# Tuning a minibinder against a VapC family toxin

The starting design was a helical minibinder of 90 residues, set against a mostly helical patch on a VapC family toxin from a Pseudomonadota type II toxin-antitoxin system.

Target sequence: MFLLDTNIISELRLLSKNKGNTNVLKWASQYDSRLFYTNATVMMEIYRGILRIERRDEIKASILNEWYNTRVKVLFKDRILNITQNTAEICAKLHIPDPSPENDAWIAASAIEHNLILVTRNTKDFEGLGVKLFNPFL

Starting binder: MTREQAEEELEAVREAKRLYEERGVSGAYLLDVIYDVLAKLASYAEDSPEIRQEIKDFLNFLKENREMPPIEALEKLGEFIEEIIEELDQ

Co-folded model of the target and the binder:
């Protein structure tokens, strides 16, 4: 089972012709969407991006907000993993001996906690954290 | 917004319809195309308040008709873009 990061979910929106990565589409089409998870940190990053757009383009933000509510939330349903005390204890270990970027650590912690493969474009950001990784962009 | 920009998006809509009919892409894929096209149109129409209002009105139409099959919504989007192109020719 897979945990999808922000880049993978955003790629779903860009798959209209010539902007999406066909390897991501091909990979995703092999699996039932019930195998796809994400977490609260990823959802925060997606929604924060929409709020940033809203400051400069209200209409575009409204369009993306509708996509978020009708596509992203629907895709995952009850498979958006919560951040719990157990998640936090795992996340804390990922900052030792060297701190990791905060959001990356929370995402990796969810994947480790639930024994999921973290699906990401940026496997280098997660190397050495003890998380299973897959890059569908290759 | 230029005519060329609008025609490019109309072609994206037509290609998505073709993929739906010929390759069986999902309604979820069609929704992703719809929102991507609308977001691009909004960006292209940055300096056109009239077209931006039309885009807003179309988005509200979709929100009021969420149970509409995605293929039907995609066809309505194609018709909407054709109307924009006619306005640009004036």
């Amino acid at each position: 089972m897979f945990l999808l990061d922000t880049n993978i979910i955003s790629e779903l929106r860009l798959l209209s012709k010539n902007k999406g990565n066909t390897n991501v589409l091909k990979w995703a089409s092999q699996y039932d969407s019930r195998l796809f998870y994400t977490n609260a940190t990823v959802m925060m990053e997606i929604y924060r991006g929409i709020l940033r757009i809203e400051r400069r383009d209200e209409i575009k933000a409204s369009i993306l907000n509708e996509w978020y509510n009708t596509r992203v939330k629907v895709l995952f349903k009850d498979r958006i993993l919560n951040i719990t005390q157990n998640t936090a204890e795992i996340c804390a270990k990922l900052h030792i001996p060297d701190p990791s970027p905060e959001n990356d650590a929370w995402i990796a912690a969810s994947a480790i906690e639930h024994n999921l493969i973290l699906v990401t474009r940026n496997t280098k950001d997660f190397e050495g954290l003890g998380v299973k990784l897959f890059n569908p962009f290759l | 917004m230029t005519r060329e920009q609008a025609e490019e998006e109309l072609e994206a809509v037509r290609e998505a319809k073709r993929l739906y009919e010929e390759r069986g892409v999902s309604g979820a894929y069609l929704l992703d195309v719809i929102y991507d096209v609308l977001a691009k149109l909004a960006s292209y129409a940055e300096d056109s308040p009239e077209i931006r209002q039309e885009i807003k009105d179309f988005l509200n139409f979709l929100k009021e008709n969420r149970e509409m099959p995605p293929i039907e919504a995609l066809e309505k989007l194609g018709e909407f873009i054709e109307e924009i192109i006619e306005e640009l020719d004036q």

All structures and outcomes here were computed rather than measured, so real binding may differ.

The binder's second helix ran through the middle of the interface. Its Asp32 and Asp36 formed salt bridges with the target's Arg71 and Arg13, respectively, its Tyr35 lay against target Ile63, Glu66 and Trp67, and its Ser43 hydrogen-bonded to target Lys60. Alongside, the third helix and the following loop brought binder Arg52, Leu59, Lys63 and Arg66 against the target stretch from Asp57 to Glu66.

Each mutant was made from the best design at that point, called the parent, and compared with it.

## The second and third helices

Carrying L31F/L38E/R66Q, the binder was predicted to attach far less firmly than the parent. No reliable bound arrangement emerged. In the parent, Leu31 had rested on target Arg71, Leu38 had covered target Ile63, and Arg66 had paired with target Glu66. Putting a carboxylate against an isoleucine and giving up a salt bridge could both have been costly, but their effects could not be separated.

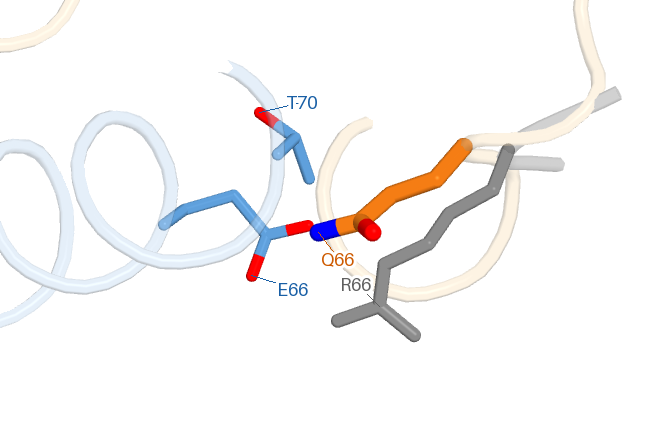
R66Q laid onto the parent's pose, with the old side chain in gray, the new one in orange, and target Glu66 and Thr70 in blue. Here and below, any dashes link polar atoms that lie close in one sampled model; some don't hold up in repeat predictions, and the text doesn't count them.

For Y29F/L59Y, the computed verdict was a large loss. Binder Tyr29 had touched target Leu15, while Leu59 had fitted against target Ser62, Ile63 and Glu66. The mutant could not be placed with confidence, leaving it unclear whether the missing hydroxyl at 29 or the bulkier residue at 59 mattered more.

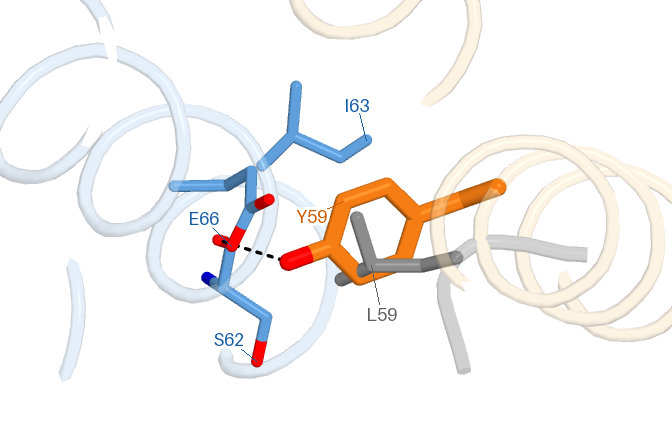
L59Y beside target Ser62, Ile63 and Glu66.

Set against the parent, A28D/L59F/E83K was expected to bind about the same, and it was not kept. Binder Asp28 made a salt bridge with target Arg71 in place of alanine's backbone hydrogen bond, Phe59 covered the same residues as leucine, and position 83 stayed off the interface. Extra packing appeared elsewhere, including binder Ala39 on target Leu64, without a net benefit. An aromatic ring could evidently fit at 59, at least in this company.

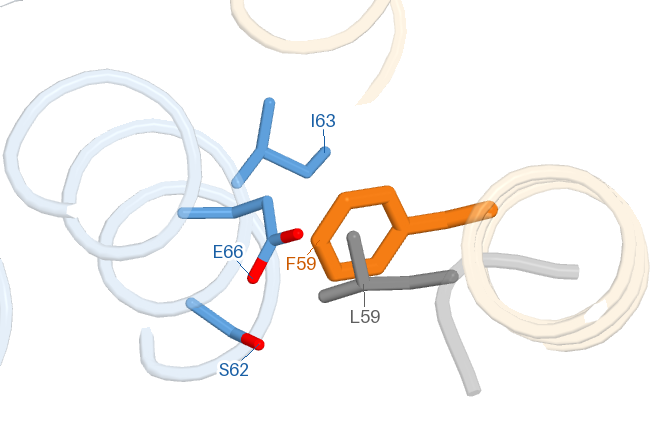
L59F with target Ser62, Ile63 and Glu66 around it.

Once D32E/R66H was made, the modelled grip was far looser than the parent's. Binder Asp32 had been closely surrounded, lying against target Leu12 and Arg13, hydrogen-bonding to Trp67 and pairing with Arg71. Glutamate keeps the charge but may have overreached that spot, while a mostly neutral histidine would poorly replace the arginine facing target Glu66. No trustworthy complex was available to check either idea.

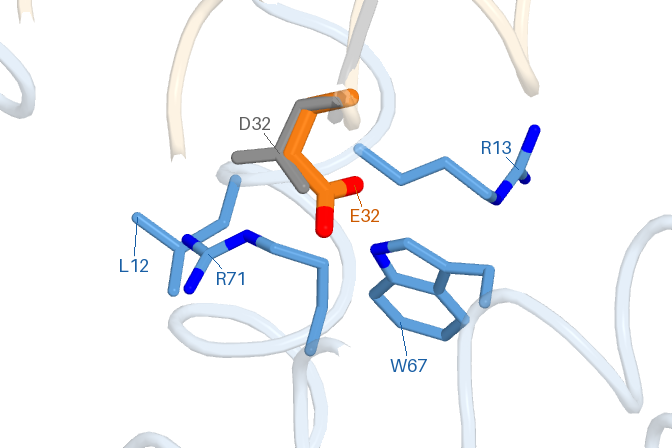
D32E superimposed on the parent's pose, among target Leu12, Arg13, Trp67 and Arg71.

K63N was predicted to strongly disfavor complex formation. Both the old lysine and the new asparagine touched target Glu66, so the contacts did not explain the drop. One plausible reading is that a positive charge near that glutamate helped even without a defined salt bridge.

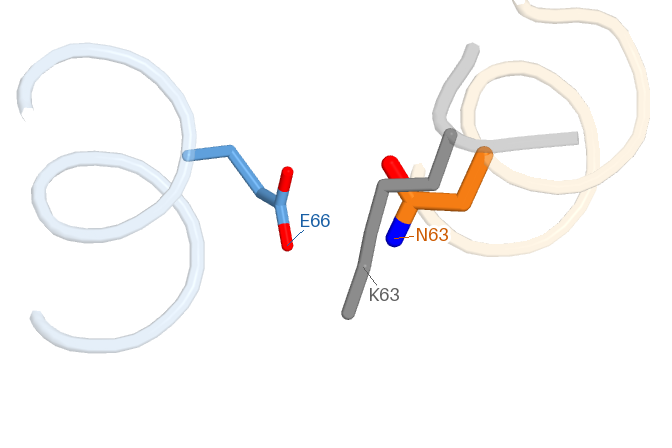
K63N next to target Glu66.

## The acidic face of the second helix and its neighbors

With D36E, the binder was expected to attach more firmly, and this mutant became the parent. Glu36 retained the salt bridge to target Arg13 and also reached target Leu14 and Lys17. On the binder's first helix, Glu9 picked up a salt bridge to that same lysine. The extra methylene probably let the side chain cover more surface while still delivering its charge to the arginine.

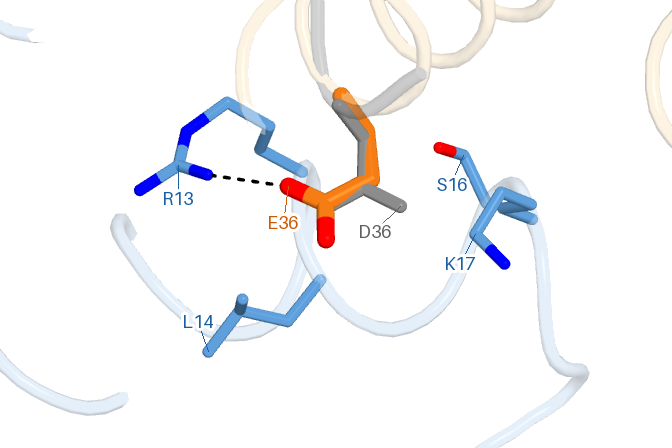
D36E facing target Arg13, Leu14, Ser16 and Lys17.

The prediction for D32Y/V37L/K63S came out as a heavy loss. The mutant had no convincing bound position. Tyrosine removed the binder's charge partner for target Arg71 and added bulk beside target Trp67, while serine replaced the lysine lying on target Glu66. Binder Val37 had only grazed target Lys17, which made the other two mutations likelier suspects.

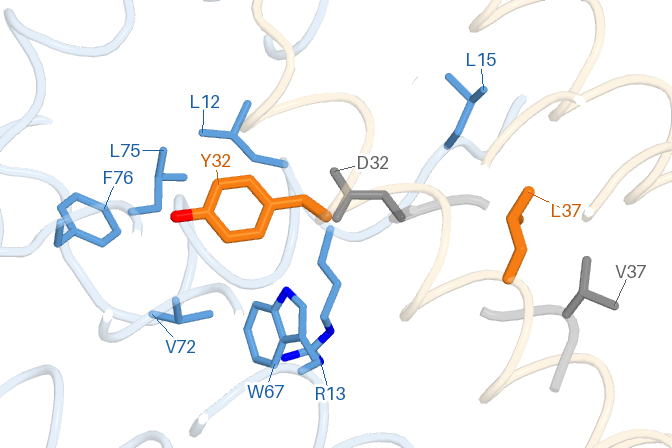
D32Y/V37L with target residues including Leu12, Arg13, Leu15 and Trp67.

Compared with the parent, Y35H/L59K was modelled as a far weaker binder. Tyr35 and Leu59 had both covered target Ile63 and Glu66. A smaller, more polar ring and a charged side chain may together have left the isoleucine poorly covered, although the mutant's placement was too uncertain to show this.

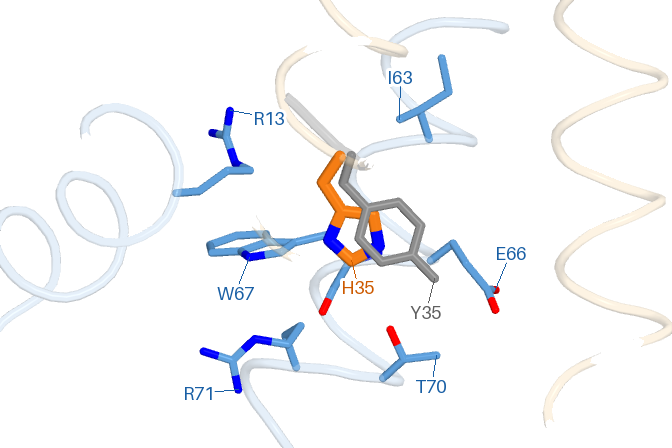
Y35H laid onto the parent's pose, near target Ile63, Glu66, Trp67 and Thr70.

With Q5E/S43D in place, the predicted grip tightened, and both mutations joined D36E in the parent. Where Ser43 had hydrogen-bonded to target Lys60, Asp43 lay against it and formed a salt bridge. The gain came despite the nearby negative charge of target Asp57 and the loss of binder Leu31's contact with target Arg71. Position 5 had no lasting target contact before or after, so S43D was the likelier contributor, though it was never tested alone.

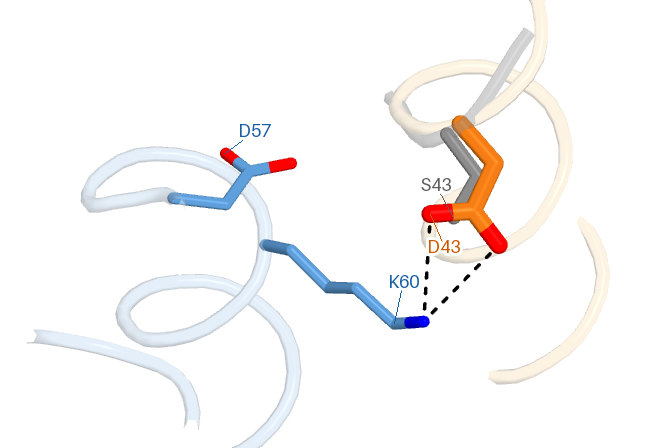
S43D beside target Asp57 and Lys60.

L19F/Y35L was expected to make complex formation much less favorable. Leu35 touched the same target residues as the tyrosine, namely Ile63, Glu66 and Trp67, and Phe19 lost a glancing contact with target Lys19. The surroundings changed more: binder Glu9 and Ala12 let go of target Lys17, and Ala28 lost its backbone hydrogen bond to target Arg71. New contacts, including a salt bridge from binder Lys56 to target Glu58, did not compensate. Either mutation might have altered how the helices were seated.

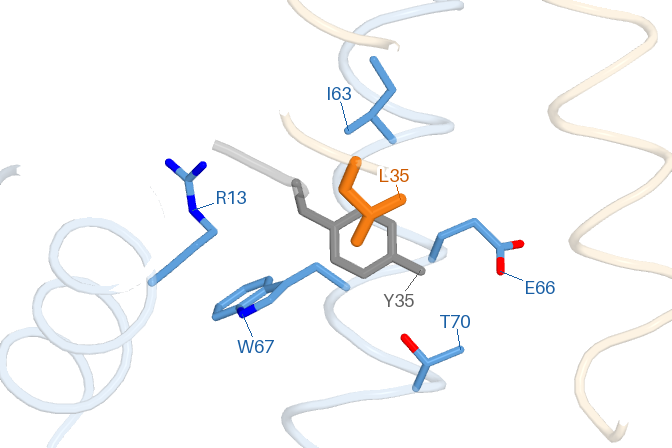
Y35L among target Arg13, Ile63, Glu66, Trp67 and Thr70.

## Around target Ser62 and the flanking charges

Carrying L59N, the binder was predicted to attach about as firmly as the parent, which stayed unchanged. Asn59 gave up leucine's contact with target Glu66, remained against Ile63, and hydrogen-bonded to both the backbone and side chain of Ser62. Binder Lys56 also settled onto target Ile59. Polar bonding appeared to be a roughly even trade for hydrophobic packing here.

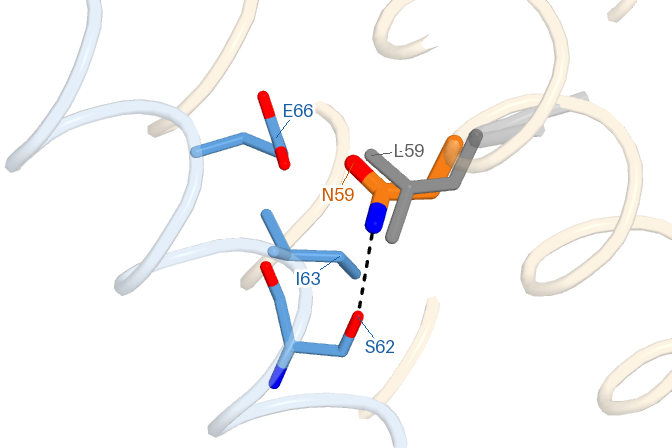
L59N alongside target Ser62, Ile63 and Glu66.

The computed verdict on A28D/E36Y/L38M was a loss. Asp28 added a salt bridge to target Arg71, and Met38 stayed on target Ile63. Tyr36 still touched target Arg13, Leu14 and Lys17 but could not offer the arginine a negative charge, and binder Asp32 lost its contact with that arginine too. Weaker engagement of Arg13 was a reasonable explanation, though the other mutations could have contributed.

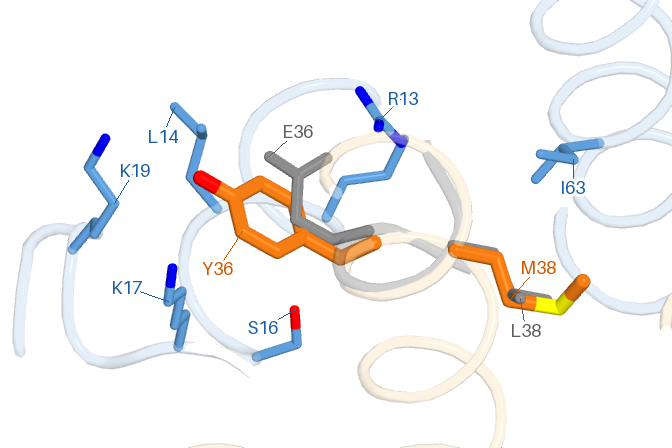
E36Y/L38M with target residues including Arg13, Leu14, Lys17 and Ile63.

Next to the parent, D43L/K63R/R66Q was expected to bind far more weakly. No dependable complex was obtained. The mutations removed the binder's partners in the salt bridges to target Lys60 and Glu66, and keeping a positive charge at binder position 63 was not enough to preserve the interface.

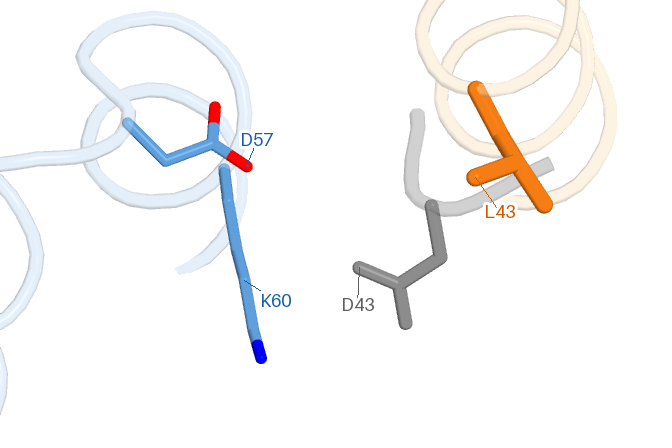
D43L near target Asp57 and Lys60.

Once Y29H/L59N/I84V was made, the binder was modelled to grip more tightly, and all three mutations were carried forward. Asn59 again hydrogen-bonded to target Ser62, with binder Lys56 on target Ile59. His29 gave up tyrosine's packing and backbone hydrogen bond at target Ser16 and only brushed target Arg71, while binder Leu31 returned to that arginine. Position 84 remained out of steady contact. Since L59N alone had been neutral in the same parent, the gain seemed to need Y29H, I84V or both, for reasons the contacts left unclear.

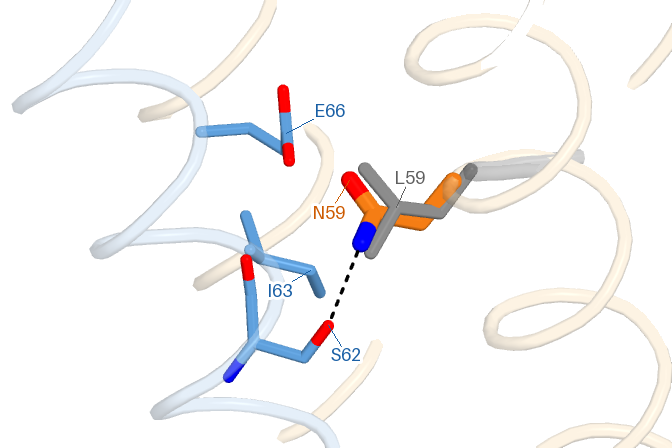
L59N in the triple mutant, with target Ser62, Ile63 and Glu66.

Y35R was predicted to work strongly against complex formation. Tyrosine's ring had lain against target Ile63, Glu66 and Trp67, and the arginine mutant found no well-defined seat. Although a glutamate was nearby, so were target Arg13 and Arg71. Losing the aromatic surface and adding positive charge near those arginines could each have hurt.

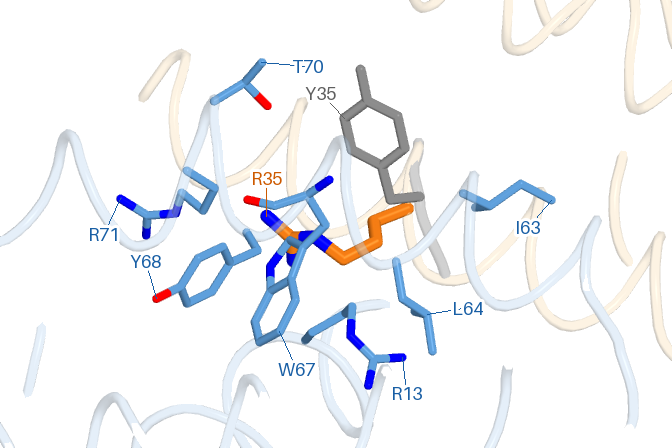
Y35R overlaid on the parent's pose, with target residues including Arg13, Ile63, Trp67 and Arg71.

With N59Y/R66K, the binder was expected to attach much less firmly. Tyr59 kept the hydrogen bond to the backbone of target Ser62 but lost the one to its side chain. Lys66 preserved the salt bridge to target Glu66 but lacked arginine's contact with target Thr70. Farther away, binder Glu9 and Ala12 came off target Lys17, suggesting that the local changes had shifted the overall fit.

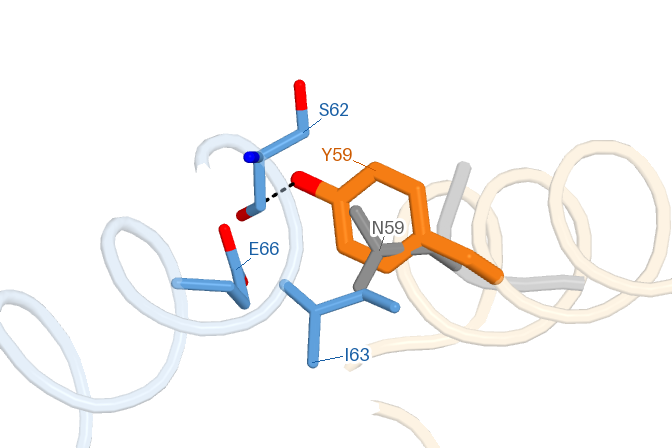
N59Y against target Ser62, Ile63 and Glu66.

For A28E/E36D, the prediction was a loss. Glu28 kept the backbone hydrogen bond to target Arg71 but neither packed against it nor formed a salt bridge. Asp36 still paired with target Arg13 but no longer reached Lys17, and binder Glu9 lost its bridge to that lysine. This largely mirrored the earlier D36E result and supported a role for side-chain length, though A28E may have shared the blame.

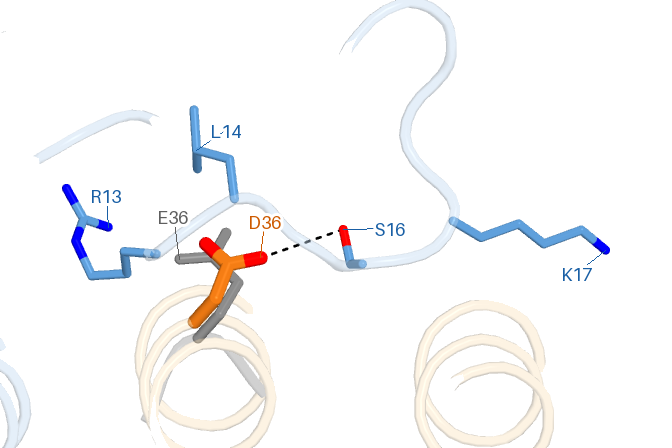
E36D facing target Arg13, Leu14, Ser16 and Lys17.

## The interface as a whole

The best design carried Q5E/Y29H/D36E/S43D/L59N/I84V. It had a confidently modelled interface and was predicted to bind far better than the starting design.

Final binder: MTREEAEEELEAVREAKRLYEERGVSGAHLLDVIYEVLAKLADYAEDSPEIRQEIKDFNNFLKENREMPPIEALEKLGEFIEEVIEELDQ

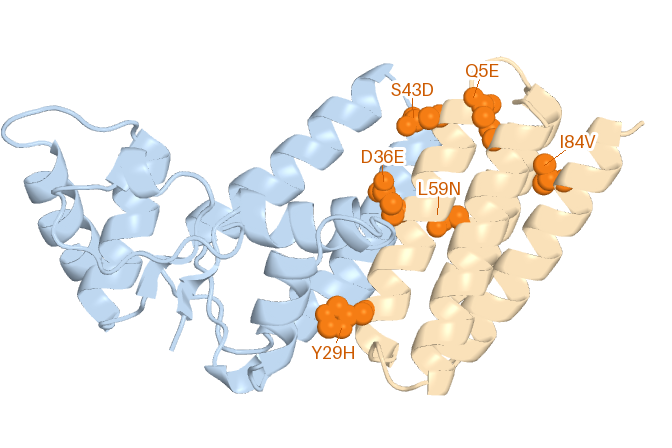
The final complex, with the target in pale blue, the binder in pale orange, and side chains that differ from the start as orange spheres.

The predictions favored a binder with acids along its second helix matched to the target's basic residues: Asp32 for Arg71, Glu36 for Arg13, and Asp43 for Lys60. Reach mattered as well as charge, since glutamate beat aspartate at 36 and extended the contact to target Lys17. An added acid at 28 appeared in no improved mutant.

Beside those acids, binder Tyr35 and Leu38 covered target Ile63, with the tyrosine also meeting Trp67. Every mutant that replaced Tyr35 fared far worse, though only arginine was tested alone. Binder position 59 was more accommodating, accepting leucine, an asparagine bonded to target Ser62, or, in one combination, phenylalanine. Tyrosine and lysine there appeared only in much poorer double mutants.

Opposite target Glu66, the predictions favored keeping binder Lys63 and Arg66. The evidence was direct for Lys63, whereas Arg66 was only ever changed alongside other residues. The changes to avoid, on these predictions, were replacing Asp32 or Tyr35, shortening or neutralizing Glu36, and removing the positive charges facing target Glu66.